# Designing a minibinder against a fish L1 transposable element protein

The target is an L1 transposable element RRM domain-containing protein from the fish family Nototheniidae. The sequence used here may cover only one domain of it.

Target sequence: MKSELEDMKQEMYQKLSANSALTQAHETRLEEAEKQIDEVETVNMAMSDALIKSMKQQRAMQGKLVDLEGRSRRNNMRIYGVPEEKEGNSVPDFVDQLLRTELALPDTNLQIQRAHRAVARKLERNAPPRSIVVNFLEFNIKEKVLKKAWEKKILMEGRRLSFDHDYATEVVLKRKAYVGIKRVLKEKNIRFQTPLDRMRIHWDSGTRTYDSAQDAAQELRRRGFSVEIPDRNASELYPEIENLHQTKTWQRVGESSAGGDGTASRARKRLQEYERIPPETN

The binding site spans helices, strands and loops. It is rich in lysine and arginine, with aromatic rings and prolines providing nonpolar surfaces among the charges. The binder is a helical protein of 67 residues.

Starting binder sequence: MDISGMSEEALVEILRRNLGIEDMDDAEAYVFMVMSEGISSLSDAELFVEFFMEQRELFLEEEEEEQ

Modelled complex:
């Protein structure tokens, strides 16, 4: 009886010791898993920060390209209506002769730097002629030519040629943002103009010019007007980043929810700082 | 509205009416510009033409004021 009791006591003690060793081993594995999770979170934050920085740089580069495009177009003029192939082998020589002859500028050195047909998609076989882009060395010469071309009404093969500034597409598109502001100003009989991509408003207190629809809308709101403009919030600007922060879905075939291996020791400390629904005991 | 299948004459009349273009030669020239740029939406065509009309007026007004 006493000897059997000692044998049972020793066997129980060995089982408790073995279970304690297994518990300790599991705690070590959990600590290692928690460490790896912390490292992944650190890398994810670094990658998110790098992505945000890259997208900001891309936006800045886009703005720079728009500015450079605008400067490069400043000395450009477009000619519409010249039949294809009418220009022959040298577009600059054709344009120079056309302008000097038709605008009565025979003694003027136009200083045309380059001229070419615009790049356009081939949509139809009988599409209208592509425009000609002309670059002048001197801005004042371009402006003089353009004004005379608007006065003279030049014809070619029975069709009127059109001449205009070579405006950047971004300038035209930016003006779409003013549509809502223009509607409000018209309803209130407030005079305004939209030179290029800006808005000039003639307030009772004086004329003010705004460089963007956001700037103009801000002023209208300050004065008590309700105005809507196209909104570029953070989610539209960085939809990929928004999706990353919301996407916690894991697709691991055959390894998902490896049971009992949660990061309990440290994760529970963090989660215990918040109210939680107790685990189910049913 | 898609305008890519519209005749030049129909487009001239729509844009002339909608934008208040008085000179028929100007309306025809603007339509030709729209077609040359490959614009297929009526609303885009109206914005495009209105832009050039306004810039031309502003340019000419500035010339008069500088005298």
């Amino acid at each position: 009886m006493k000897s059997e009791l000692e044998d049972m006591k020793q066997e129980m003690y060995q089982k408790l010791s073995a279970n304690s060793a297994l518990t300790q081993a599991h705690e070590t594995r959990l600590e290692e898993a928690e460490k790896q999770i912390d490292e992944v979170e650190t890398v994810n934050m670094a990658m998110s920060d790098a992505l945000i920085k890259s997208m900001k740089q891309q936006r800045a580069m886009q703005g720079k390209l728009v500015d450079l495009e605008g400067r490069s177009r400043r000395n450009n003029m477009r000619i519409y209506g010249v039949p294809e192939e009418k220009e022959g082998n040298s577009v600059p020589d054709f344009v120079d002769q056309l302008l000097r002859t038709e605008l009565a500028l025979p003694d003027t050195n136009l200083q045309i730097q380059r001229a070419h047909r615009a790049v356009a998609r081939k949509l139809e076989r009988n599409a209208p002629p592509r425009s000609i882009v002309v670059n002048f060395l001197e801005f004042n010469i371009k402006e003089k030519v353009l004004k005379k071309a608007w006065e003279k009404k030049i014809l070619m093969e029975g069709r009127r040629l059109s001449f205009d500034h070579d405006y950047a597409t971004e300038v035209v598109l930016k003006r779409k943002a003013y549509v809502g502001i223009k509607r409000v100003l018209k309803e209130k009989n407030i005079r305004f103009q939209t030179p290029l991509d800006r808005m000039r408003i003639h307030w009772d207190s004086g004329t003010r010019t705004y460089d963007s629809a956001q700037d103009a809308a801000q002023e209208l709101r300050r004065r008590g007007f309700s105005v809507e403009i196209p909104d570029r919030n953070a989610s539209e600007l960085y939809p990929e980043i928004e999706n990353l922060h919301q996407t916690k879905t894991w697709q691991r075939v055959g390894e998902s929810s490896a049971g009992g291996d949660g990061t309990a020791s440290r994760a529970r400390k963090r989660l215990q700082e918040y109210e939680r629904i107790p685990p189910e005991t049913n | 509205m898609d305008i890519s299948g519209m005749s030049e004459e129909a487009l001239v009349e729509i844009l002339r009416r909608n934008l208040g273009i008085e000179d028929m030669d100007d309306a025809e020239a603007y339509v030709f510009m729209v077609m040359s740029e490959g614009i297929s939406s009526l609303s885009d065509a109206e914005l495009f033409v209105e832009f050039f009309m306004e810039q031309r007026e502003l340019f000419l007004e500035e010339e008069e004021e500088e005298q």

Binder helix 2 lies against the target's Tyr80, Pro128, Pro129 and Arg159, while helix 3 reaches the target's Trp150, Tyr167, Arg175 and Lys176. All structures and changes in binding described here come from computational prediction, not from experiment. Each variant adds one mutation to the best design so far, called the reference, and is compared with it.

## F51Y

F51Y, in binder helix 3, leaves predicted affinity about the same. Phe51 rests against the target's Tyr167, Val171, Val172, Arg175 and Leu196. Tyrosine loses the valines but keeps the rest. Nearby, binder Glu54 trades its contacts with target Thr194 for a salt bridge to Lys182. Gains and losses may cancel, and the starting design remains the reference.

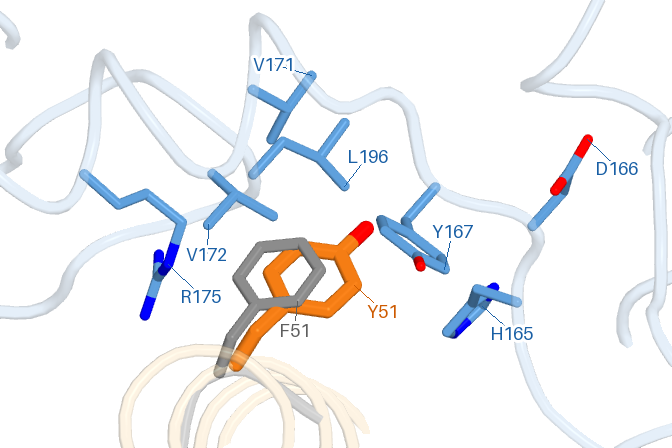
F51Y, with the old side chain in gray, the new one in orange and target residues, including Tyr167, Val171, Val172 and Arg175, in blue. Throughout, dashed lines are the polar contacts of just the one model drawn; the description keeps to bonds found in a majority of the models.

## F59Y

The F59Y variant is predicted to bind about as well as the reference. Further along helix 3, Phe59 touches the target's Glu143, Lys147 and Trp150. Tyrosine gives up Glu143 but stays against Lys147 and Trp150, suggesting that the ring does much the same job with or without a hydroxyl. The mutation is not kept.

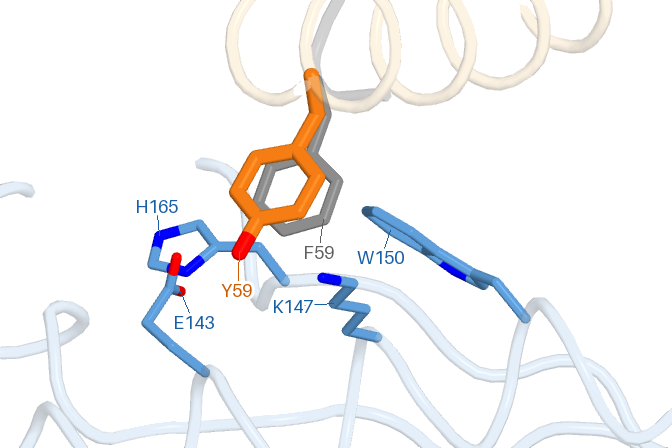
F59Y beside target residues Glu143, Lys147, Trp150 and His165.

## M35F

With M35F, predicted affinity is essentially unchanged. Met35, in binder helix 2, leans on Pro128 in a target loop, and phenylalanine does likewise. Aromatic rings often pair well with proline, but this one finds no additional partner. Methionine stays.

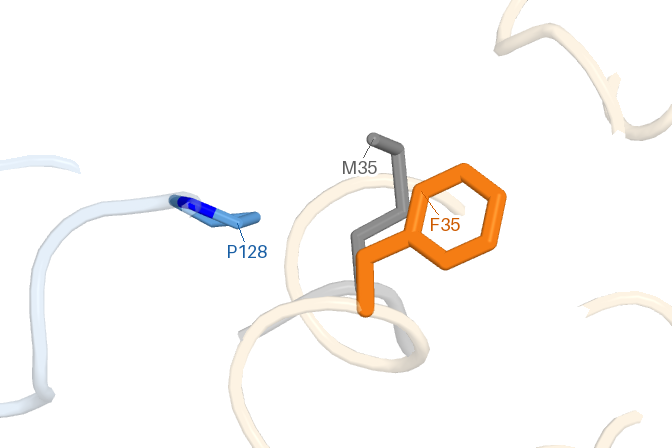
M35F beside the target's Pro128.

## R56P

Predicted affinity decreases sharply with R56P. In the reference, Arg56 of binder helix 3 lies against target Trp150, close to the like charge of target Arg160. The variant cannot be placed reliably on the target, so its contacts are unknown. Proline lacks the amide hydrogen needed for helical hydrogen bonding, and it probably disrupts a helix that carries much of the interface. The mutation is discarded.

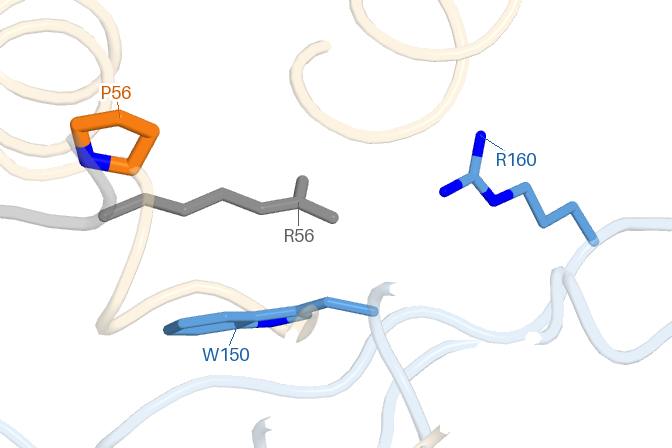
R56P, laid onto the reference pose, with target Trp150 and Arg160.

## E37Q

E37Q makes no appreciable difference to predicted affinity. Glu37, in binder helix 2, forms a salt bridge with target Arg78 and both touches and hydrogen-bonds to target Tyr80. Neutral glutamine retains only the hydrogen bond. The charge may be dispensable, or a new salt bridge between binder Arg56 and target Asp164 may compensate. The reference keeps Glu37.

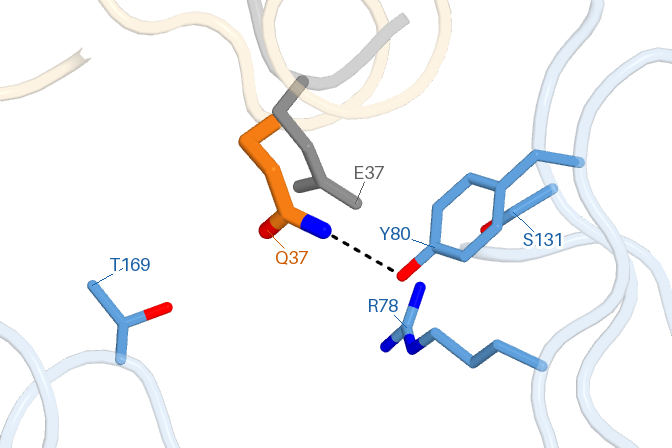
E37Q with the target's Arg78, Tyr80, Ser131 and Thr169.

## E50D

Predicted affinity holds steady with E50D. Glu50, in binder helix 3, only grazes the target's Arg175 and Lys182, whereas the shorter aspartate forms a salt bridge with Lys182. Exposed ion pairs often yield little because both partners already interact well with water, which may be the case here. The mutation is not adopted.

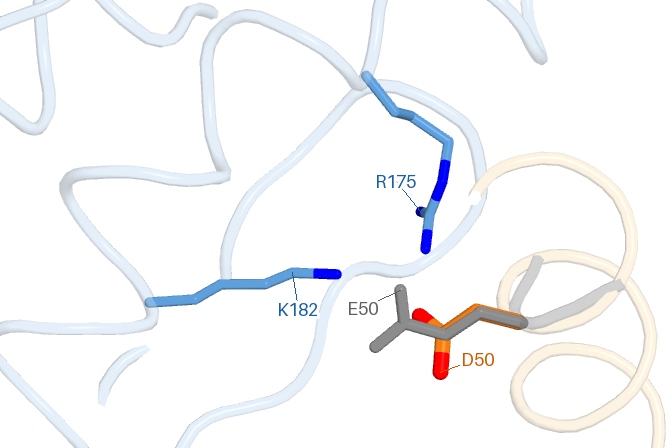
E50D near target Arg175 and Lys182.

## F32W

The F32W variant is predicted to bind better. Phe32, in binder helix 2, sits among the target's loop residues Gly81, Pro128, Pro129 and Arg159. Tryptophan keeps these partners, and its larger ring plausibly covers them more fully. The backbone of binder Glu28 also gains a hydrogen bond to target Arg159.

Binder Arg56 pairs with target Asp164 as well, but that bridge also appears in variants with unchanged predicted affinity, so it is unlikely to explain the gain. F32W is carried forward in the new reference.

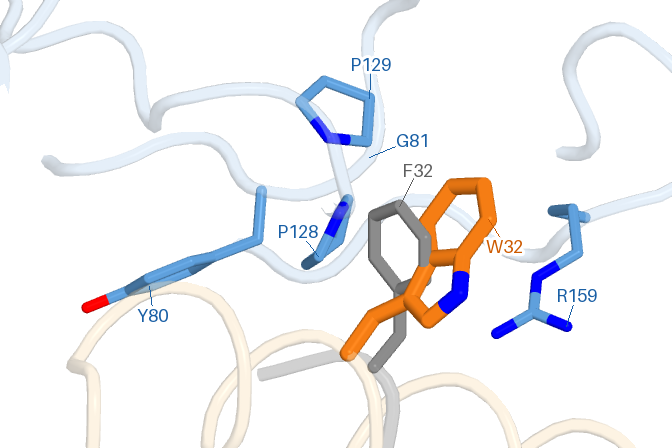
F32W among target residues Tyr80, Gly81, Pro128, Pro129 and Arg159.

## F59H

Adding F59H leaves predicted affinity about where it is. In this reference, binder Phe59 contacts the target's Lys147 and Trp150. The smaller, more polar histidine keeps Trp150, loses Lys147 and hydrogen-bonds to target Glu143. This looks like an even exchange of nonpolar for polar contact, and Phe59 stays.

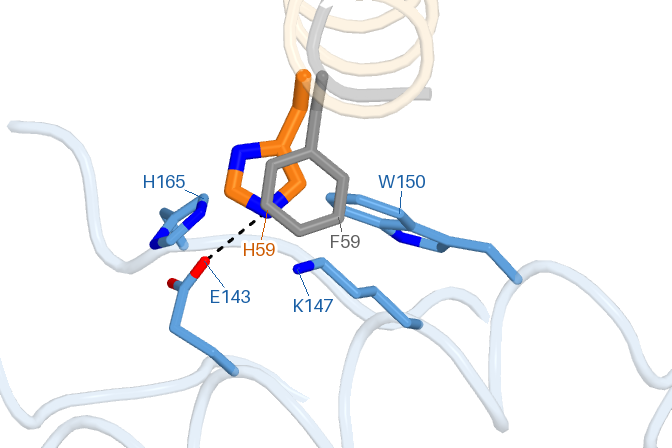
F59H with target Glu143, Lys147, Trp150 and His165.

## E50N

The E50N variant has much the same predicted affinity as the reference. Binder Glu50 is at the fringe of target Arg175 and Lys182, and asparagine makes no lasting contact with the target. Together with E50D, this suggests that position 50 contributes little in this pose. The mutation is set aside.

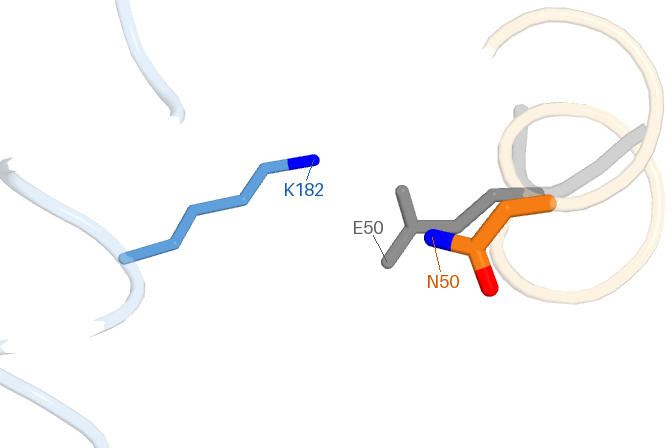
E50N near the target's Lys182.

## A29S

Predicted affinity is lower with A29S. The methyl group of Ala29, in binder helix 2, nestles against target Arg160. Serine instead hydrogen-bonds to target Ser162, and the bond from the backbone of binder Glu28 to target Arg159 disappears. The new hydrogen bond apparently fails to repay the lost contacts and the cost of taking a hydroxyl out of water. Alanine is retained.

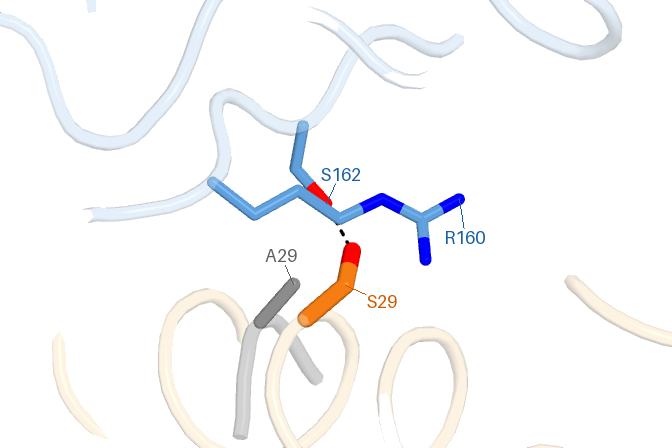
A29S beside target Arg160 and Ser162.

## Q55D

Predicted affinity increases greatly with Q55D. Gln55, in binder helix 3, lies against the target's Tyr167 and Leu196 and hydrogen-bonds to the backbone of Thr194 and Leu196. Aspartate replaces all of this with a salt bridge to target Arg175, and the binder shifts on the target.

In the new pose, binder Glu50 pairs with target Lys186, binder Met33 reaches target Asp164, and binder Glu37 again rests against target Tyr80. Binder Phe51 leaves the target's Tyr167, Val172 and Leu196. A short acidic side chain plausibly suits this basic surface, although the benefit may come from the whole rearrangement as much as from the salt bridge. Q55D joins F32W in the reference.

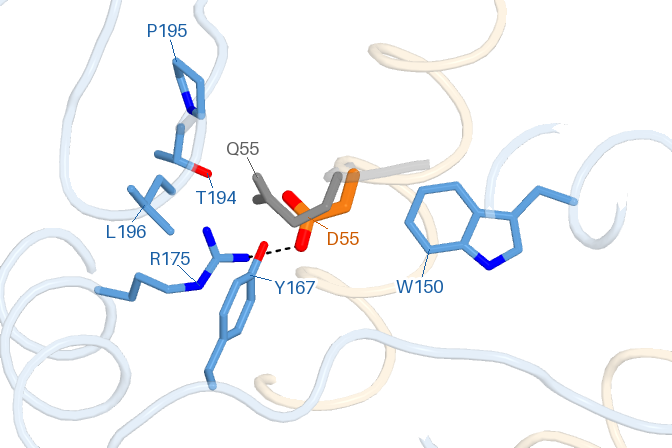
Q55D with target residues including Tyr167, Arg175, Thr194 and Leu196.

## D44W

The D44W variant is predicted to bind worse. Asp44, early in binder helix 3, forms a salt bridge with target Lys176, whereas tryptophan finds no stable partner. The pose shifts again. Some new contacts form, but binder Leu47 loses target Val179 and binder Glu50 loses target Lys186. The aspartate may help hold the helix in position, and it stays in the reference.

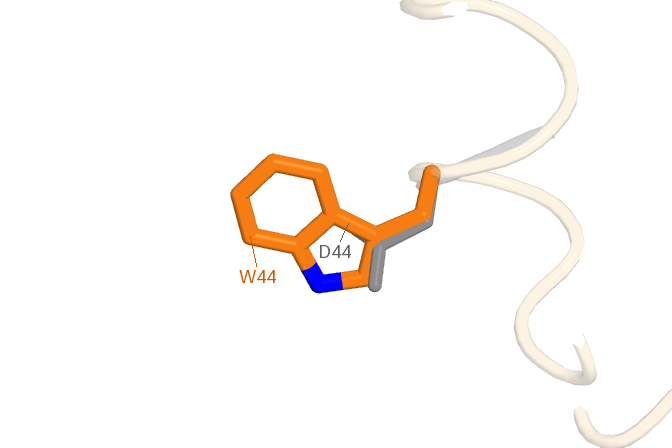
D44W, with the old binder laid onto the new pose and no target residue close enough to be drawn.

## F59Y with F32W and Q55D

On the current reference, F59Y again has little effect on predicted affinity. Tyrosine preserves the contacts of binder Phe59 with target Lys147 and Trp150, and this time adds a hydrogen bond to target Glu143. As with histidine, that bond brings no evident advantage, perhaps because water serves the glutamate equally well. The reference is unchanged.

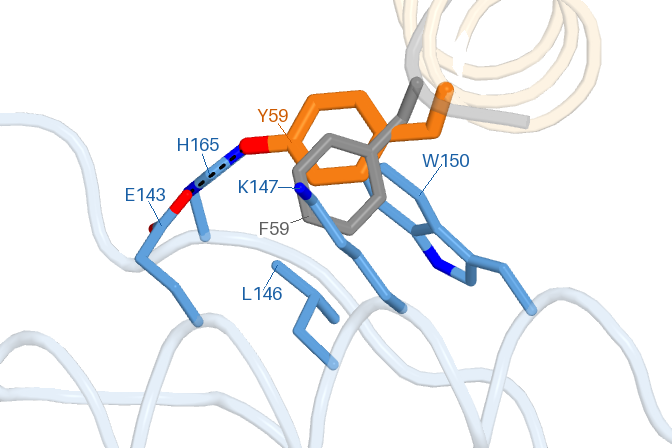
F59Y with the target's Glu143, Leu146, Lys147, Trp150 and His165.

## L47H

L47H gives a predicted affinity similar to that of the reference. Leu47, in binder helix 3, touches the target's Lys176 and Val179, and histidine keeps only Val179. Elsewhere, binder Asp55 gains a hydrogen bond to target Tyr167, and binder Glu63 a salt bridge to target Lys147, which may offset the loss. Leucine remains.

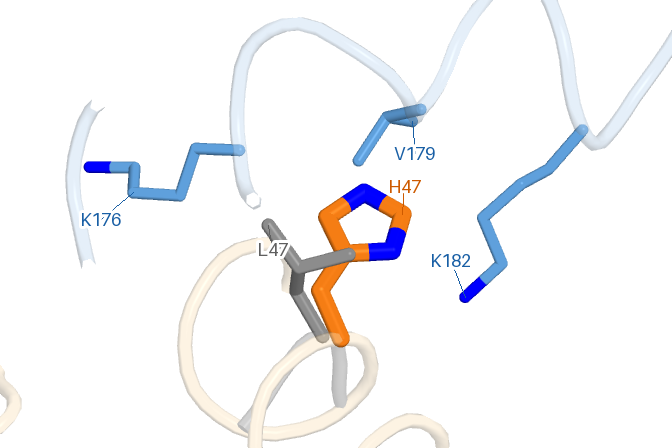
L47H near target Lys176, Val179 and Lys182.

## D25E

With D25E, the binder is predicted to bind about equally well. Asp25, in binder helix 2, lies against target Lys153 and forms a salt bridge with it. The longer glutamate leaves that lysine and merely brushes target Arg160. The contacts do not explain why this loss is tolerated. The mutation is not carried forward.

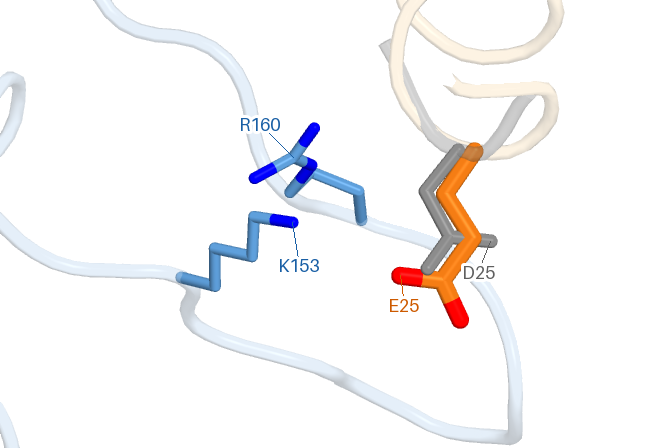
D25E with the target's Lys153 and Arg160.

## The final design: F32W and Q55D

The best design overall carries F32W and Q55D. It is predicted to bind far better than the starting design, and its interface is modelled with confidence.

Final binder sequence: MDISGMSEEALVEILRRNLGIEDMDDAEAYVWMVMSEGISSLSDAELFVEFFMEDRELFLEEEEEEQ

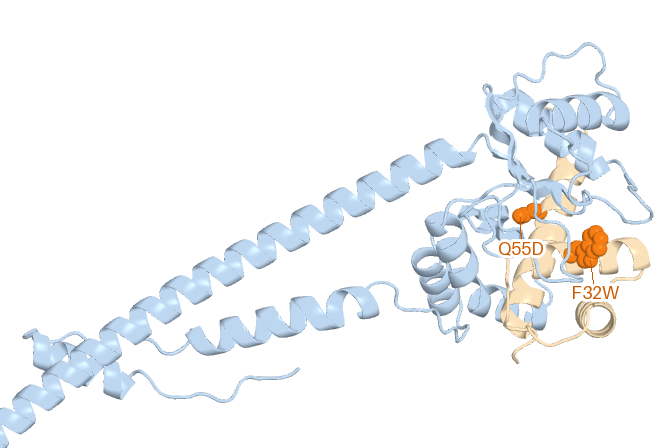
The final complex, with the target in pale blue, the binder in pale orange and the side chains introduced by F32W and Q55D as orange spheres.

## What this target wants from a binder

On binder helix 2, the predictions favor a large aromatic side chain at position 32, with tryptophan preferred to phenylalanine against the target's Pro128, Pro129 and Arg159. At position 29, beside target Arg160, they favor nonpolar alanine over serine.

On helix 3, they favor acidic side chains facing the target's basic helix: aspartate at position 55 for Arg175 and at position 44 for Lys176. In the final model, binder Glu50 and Glu54 extend this pattern to target Lys182 and Lys186, although their contributions in that pose are untested. Position 59 accepts phenylalanine, tyrosine or histidine against target Trp150, and positions 25, 35, 37, 47 and 51 tolerate the replacements tried.

The predictions disfavor proline within the helix at position 56, a bulky aromatic in place of the charge at 44, and a hydroxyl at 29. An extra hydrogen bond or salt bridge does not reliably raise predicted affinity, so each should be weighed against the contacts it displaces and its effect on the pose.